Side-chain swaps in a nanobody against a putative pterin-4-alpha-carbinolamine dehydratase

The target is a putative pterin-4-alpha-carbinolamine dehydratase from Actinomycetota: MPELLSDEEKGKALGRLQDWRLVEGSFERTLELADFPQAIQVVNRVAEIAESLDHHPDIDIRWRTLTFRCITHSVNGLTENDVTLAERIDGVLADAAAGQAASAG

The starting nanobody, numbered sequentially along its chain: QVQLVESGGGLVQAGGSLRLSCAASGSILNIELVGWYRQAPGKQRDFLAVISSEGSAKYADSVKGRFTISRDNAKNTAYLQMNSLKVEDTAVYYCAAEFDVNGTLYYWGQGTQVTVSS

All structures and shifts in binding described here were computed, not measured.

The first step made two swaps in the nanobody's CDR3, Gly103Tyr/Leu105Ile. Gly103 grazed the target's Glu24, while Leu105 rested against target Val23 and hydrogen-bonded, backbone to backbone, with Leu22. Predicted binding was weaker, and both swaps were dropped. The variant could not be placed reliably; losing glycine's flexibility or branching the side chain near the backbone may have disturbed the loop.

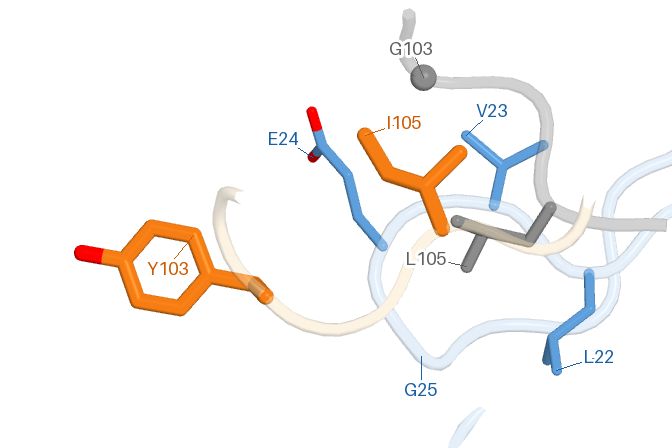
Gly103Tyr/Leu105Ile beside target Leu22 to Gly25, with old side chains gray, new ones orange and target residues blue. Each close-up shows one of several predicted models, with close polar atoms joined by dashes; a bond that most other predictions lack is treated as absent in the text.

Next came Glu32Leu/Leu105Arg, pairing a CDR1 residue that had no lasting target contact with the same CDR3 leucine. Predicted affinity rose, and this became the working design. Arg105 formed a salt bridge with target Glu24, and binder Thr104 gained a backbone hydrogen bond to target Gly25. Leu32 stayed off the interface, so the charge pairing is the likelier explanation, although neither swap was tested alone.

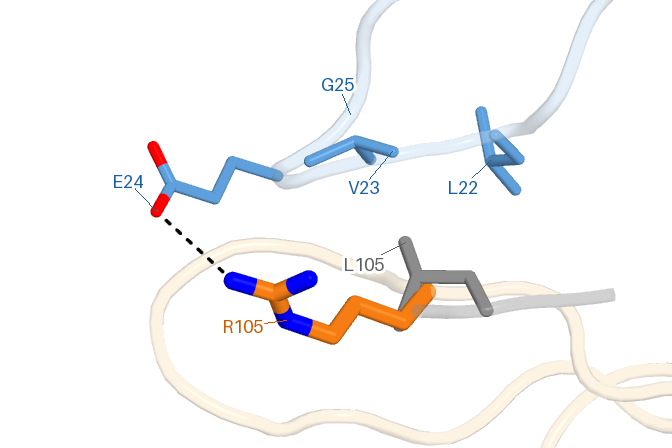
Leu105Arg with target Leu22, Val23, Glu24 and Gly25.

Ser52Lys/Gly103Asp/Thr104Arg changed a CDR2 serine that brushed target Asp7, the glycine near target Glu24, and the threonine that hydrogen-bonded to the backbone of Glu24 and Gly25. The variant came out far behind in the prediction and was discarded. No dependable pose emerged. An acid beside Glu24 or a disturbed backbone pairing could each have contributed.

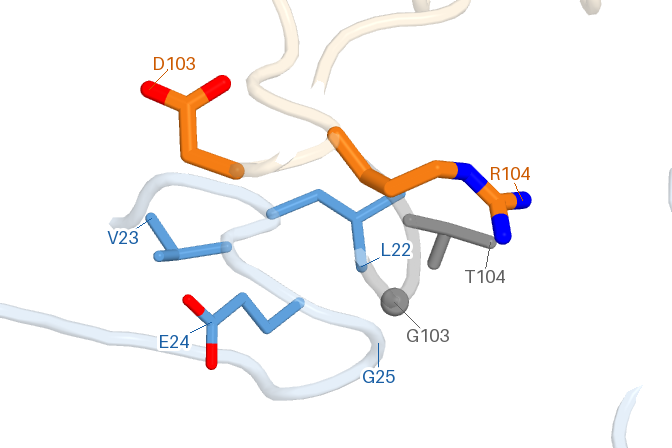
Gly103Asp/Thr104Arg near target Leu22 to Gly25.

In Val50Tyr/Ser52Phe/Asn102His, the CDR2 valine had lain against target Asp7, the serine had just reached it, and the CDR3 asparagine had skimmed target Glu24. This was a much poorer predicted binder and was set aside. Its position on the target was uncertain, perhaps because two aromatic rings were too bulky so close to the helix carrying Asp7.

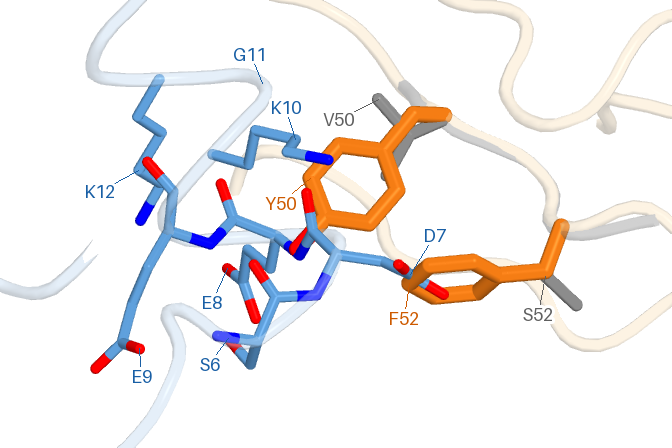
Val50Tyr/Ser52Phe laid onto the earlier pose, beside target Ser6 to Lys12.

Leu33Phe altered only the CDR1 leucine that leaned on target Asp7. Predicted affinity fell sharply, so the leucine stayed. The complex could not be modelled with confidence, which suggests that the ring did not fit among the side chains then surrounding it.

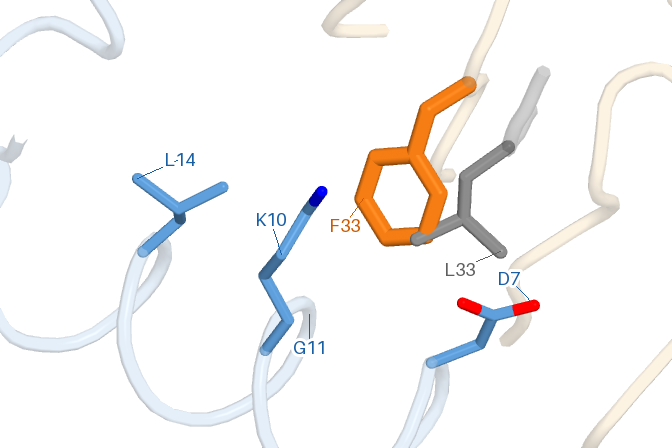
Leu33Phe with target Asp7, Lys10, Gly11 and Leu14.

Leu33Val/Tyr59Leu shortened that leucine and replaced a CDR2 tyrosine in marginal contact with target Glu8. The pair was predicted to be deleterious and was not kept. Val33 still met Asp7, Leu59 still grazed Glu8, and binder Val50 gained contact with Glu8, so the contacts offer no clear explanation.

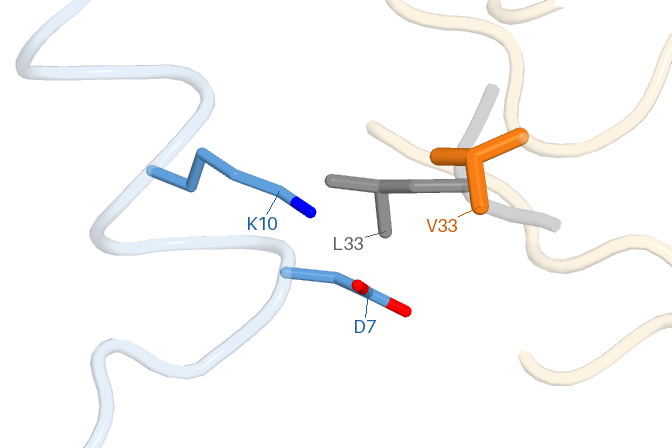
Leu33Val with target Asp7 and Lys10.

Ser52Glu/Thr104Val returned to the serine at the edge of target Asp7 and the threonine bonded to the backbone of target Glu24 and Gly25. Predicted binding was much weaker, and the working design stood. No reliable pose was found. Glutamate may have been repelled by the target's Asp7 and Glu8, and valine, though shaped like threonine, lacks its hydrogen-bonding hydroxyl.

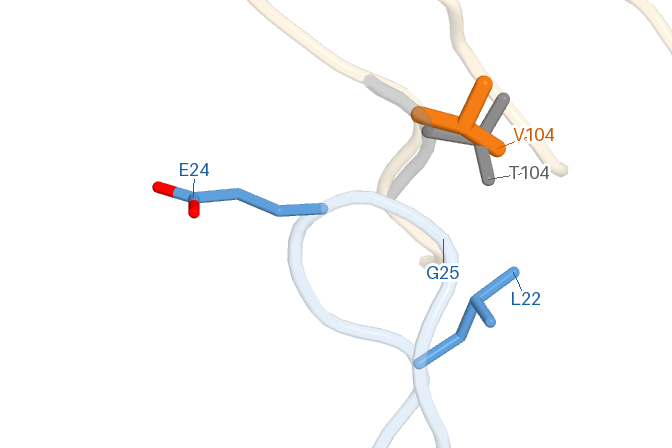
Thr104Val laid onto the earlier pose, with target Leu22, Glu24 and Gly25.

The following step, Tyr59Phe/Gly103Asp, involved two residues lightly touching the target, at Glu8 and Glu24 respectively. It came out behind in the prediction and was dropped. Phe59 kept the faint contact, while Asp103 pressed against Glu24, putting two negative charges together. Repulsion is plausible, but tyrosine at 103 had also appeared in a losing variant, so the loop may simply favor glycine.

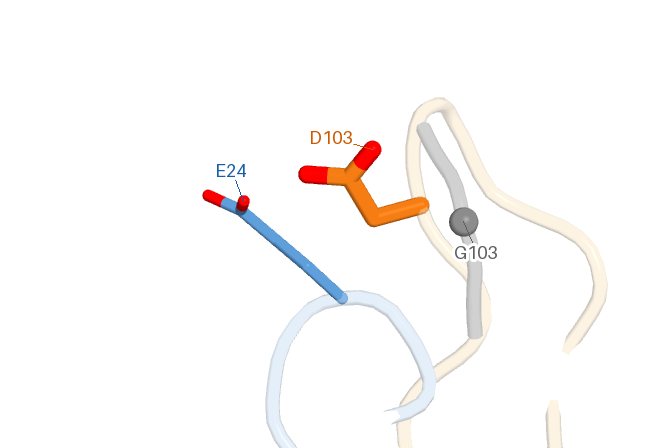
Gly103Asp beside target Glu24.

Leu33Phe/Ser52Thr/Tyr106Ser touched all three CDRs. Leu33 lay against target Asp7, Ser52 grazed it, and Tyr106 covered target Leu14 and Leu22 while pairing with the Leu22 backbone. The result was a better predicted binder and became the working design. Phe33 now spread across target Asp7, Lys10, Gly11, Leu14 and Leu22. Ser106 kept the backbone pairing and added a hydrogen bond to the Leu22 backbone, while Thr52 lightly met Asp7 and Glu8. Elsewhere, binder Tyr37 reached target Leu14, Thr104 lost its backbone pairing with Gly25, and Glu98 sat near the like-charged Asp7.

Since Leu33Phe alone had fared badly, its companions evidently mattered. Most likely, removing the tyrosine freed space over the target's two leucines for the phenylalanine, though a role for Thr52 cannot be excluded.

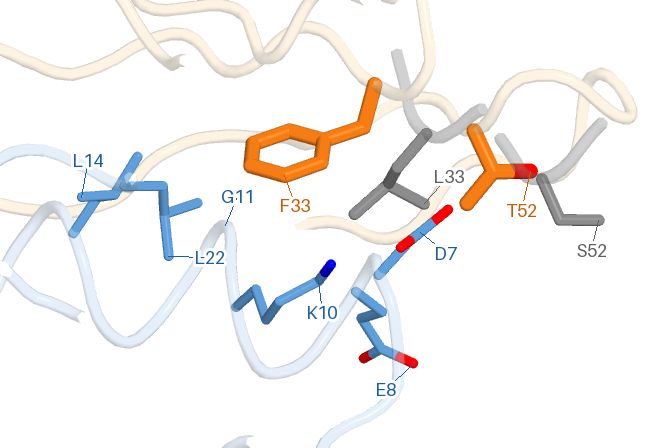
Leu33Phe/Ser52Thr with target Asp7, Glu8, Lys10, Gly11, Leu14 and Leu22.

Asp100Val/Val101Gly replaced two CDR3 residues that had no persistent contact with the target. Predicted binding was stronger, and both swaps were carried forward. The new residues made no lasting contact either, so any reason is speculative: the loop may have bent more easily, or benefited from shedding a negative charge near an acidic surface.

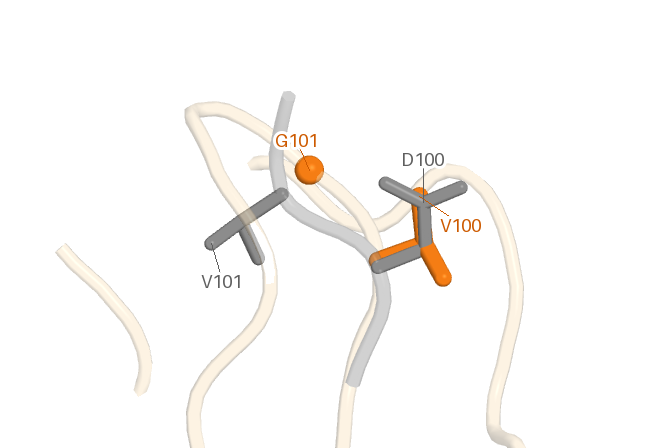
Asp100Val/Val101Gly, with no target residue close enough to be drawn.

Ala96Ser/Glu98Thr also lay in CDR3. Ala96 brushed target Leu14, while Glu98 formed a salt bridge with target Lys10, rested on Leu22 and sat near Asp7. Predicted affinity fell, and the swaps were rejected. Ser96 behaved much like the alanine, but Thr98 only skimmed Leu14 and Leu22. The salt bridge was gone, as were the contacts of binder Phe33 with Leu14 and Tyr37 against Gly11, and a hydrogen bond from Thr104 to Glu24. Pairing with Lys10 was probably worth more than relief from Asp7's charge.

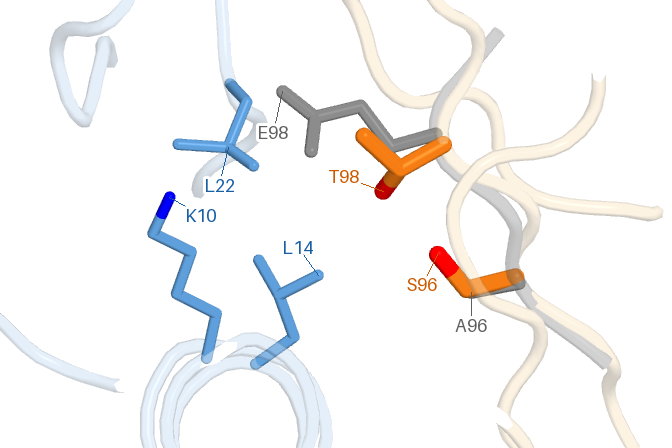
Ala96Ser/Glu98Thr with target Lys10, Leu14 and Leu22.

With Phe33Ile/Thr104His, the residues replaced were the ring spanning target Asp7 to Leu22 and the threonine hydrogen-bonded to target Glu24. The combination was predicted to be strongly deleterious and went no further. It gave no trustworthy pose. Isoleucine probably could not fill the ring's space, and every replacement of Thr104 had accompanied a large predicted loss, though always alongside other swaps.

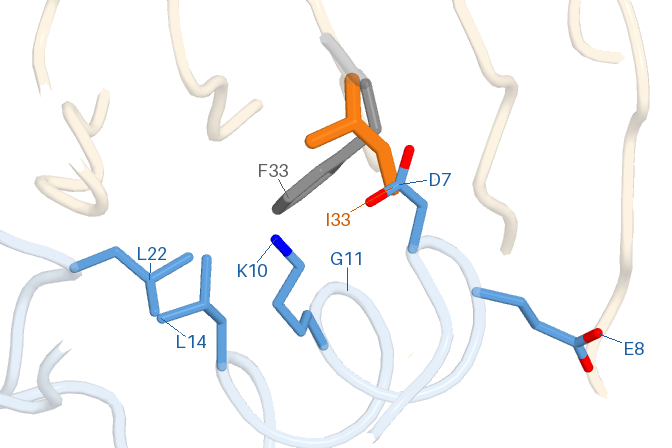
Phe33Ile laid onto the earlier pose, with target Asp7, Glu8, Lys10, Gly11, Leu14 and Leu22.

Lys58Asp/Glu98Asp reversed the charge of a CDR2 lysine lying against target Glu8 and shortened the glutamate paired with target Lys10. The variant finished far behind in the prediction and was abandoned. The nanobody shifted on the target: Asp58 found a salt bridge with target Arg16, Asp98 held no contact, binder Phe33 left Asp7 and Leu22, and Tyr37 lost its hydrogen bond to Gly11. Aspartate was perhaps too short at 98 to reach Lys10, and unwelcome at 58 beside Glu8.

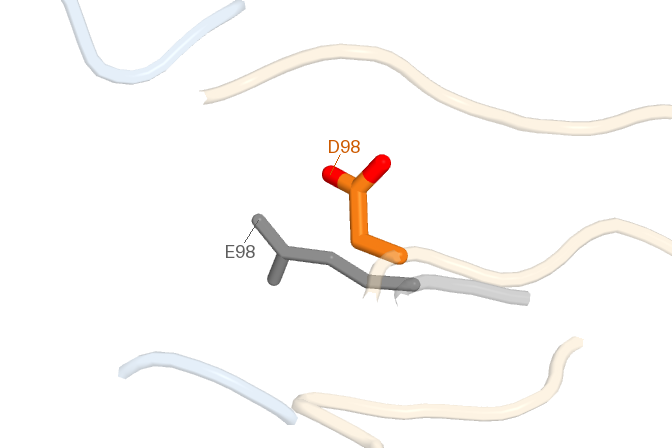
Glu98Asp, with the old binder laid onto the new pose and no target residue close enough to be drawn.

Asn30Ser changed a CDR1 residue that made no regular contact with the target. It was predicted to be neutral, and Asn30 was retained. The serine was equally uninvolved, as might be expected of a small polar swap away from the interface.

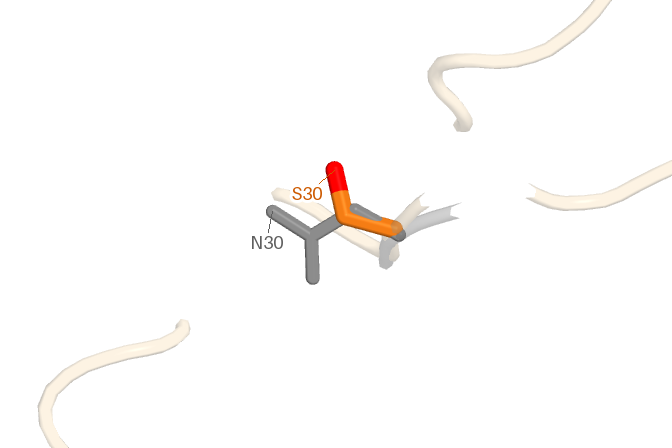
Asn30Ser, with no target residue near enough to show.

Phe99Ile replaced a CDR3 residue that likewise had no sustained target contact. The variant came out ahead in the prediction and became the working design. Ile99 stayed clear of the target, and the only new feature was binder Lys58 approaching the like-charged target Lys12. The contacts do not explain the gain; an effect on loop shape is possible.

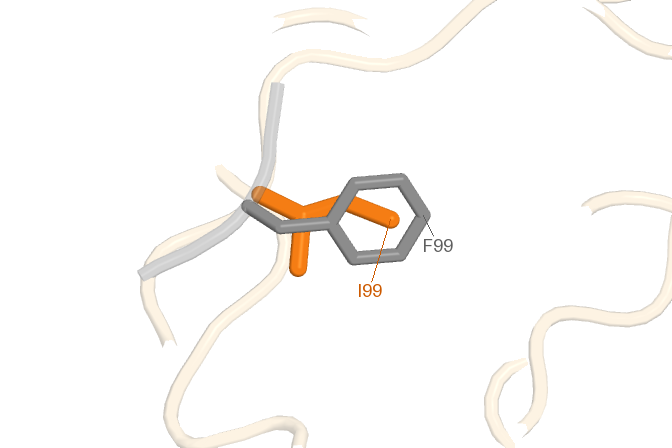
Phe99Ile, with no target residue within drawing range.

Arg105Asn replaced an arginine that by then only brushed target Leu22 and Val23, its salt bridge with Glu24 having lapsed. Predicted affinity was essentially unchanged, so Arg105 stayed. Asn105 hydrogen-bonded to the Glu24 backbone, and binder Lys58 no longer sat close to target Lys12. A positive charge at 105 was apparently dispensable in this setting.

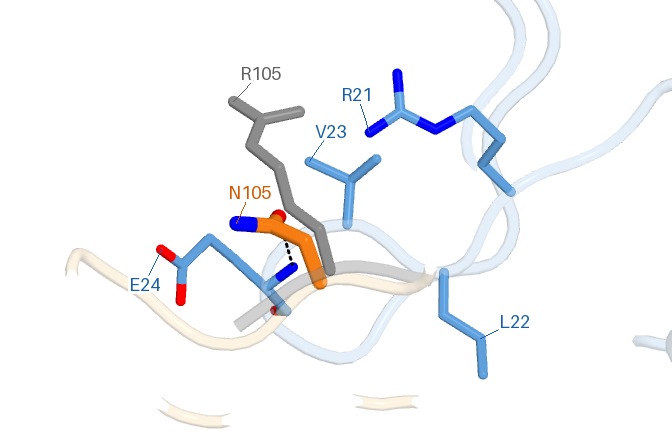
Arg105Asn with target Arg21, Leu22, Val23 and Glu24.

The best design overall carried Glu32Leu/Leu33Phe/Ser52Thr/Phe99Ile/Asp100Val/Val101Gly/Leu105Arg/Tyr106Ser. It was a far better predicted binder than the starting nanobody, with a confidently modelled interface.

Its sequence: QVQLVESGGGLVQAGGSLRLSCAASGSILNILFVGWYRQAPGKQRDFLAVITSEGSAKYADSVKGRFTISRDNAKNTAYLQMNSLKVEDTAVYYCAAEIVGNGTRSYWGQGTQVTVSS

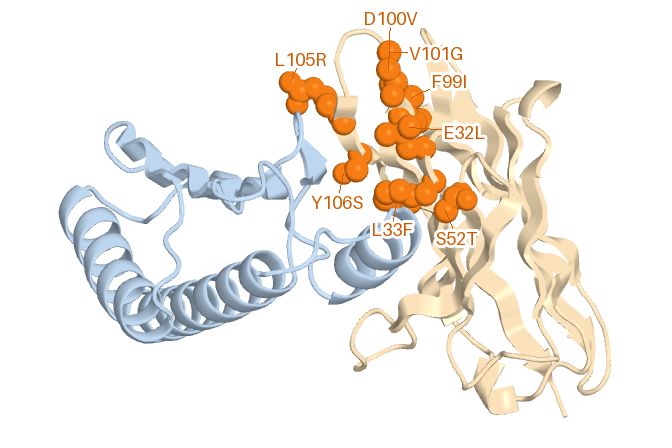
The whole final complex, with the target pale blue, the binder pale orange and side chains that differ from the start as orange spheres.

Against this target, the predictions favor a binder that covers the helix face from Asp7 to Gly15 and pairs with the backbone at Leu22 and Glu24. They favor phenylalanine at binder position 33, lying over target Gly11, Leu14 and Leu22, when accompanied by serine at 106 and threonine at 52. Glutamate at 98 supplies the reach and charge for target Lys10, Thr104 and Ser106 hold the target's backbone, and Val50, Thr52, Ser56 and Lys58 surround target Glu8. The framework contributes too, though it was never varied: Tyr37 hydrogen-bonds to target Gly11, Phe47 meets Gly11 and Lys12, Arg45 meets Gln18, and Trp108 meets Leu14. Position 105 accepts arginine or asparagine, and Ile99, Val100 and Gly101 are favored without lasting target contacts.

The predictions disfavor large rings at both 33 and 106, bulky or charged residues at 52, a ring at 50, an acid at 58, a shorter side chain at 98, and replacement of Gly103 or Thr104. Most of these warnings rest on combined swaps, so they are less certain for any single position.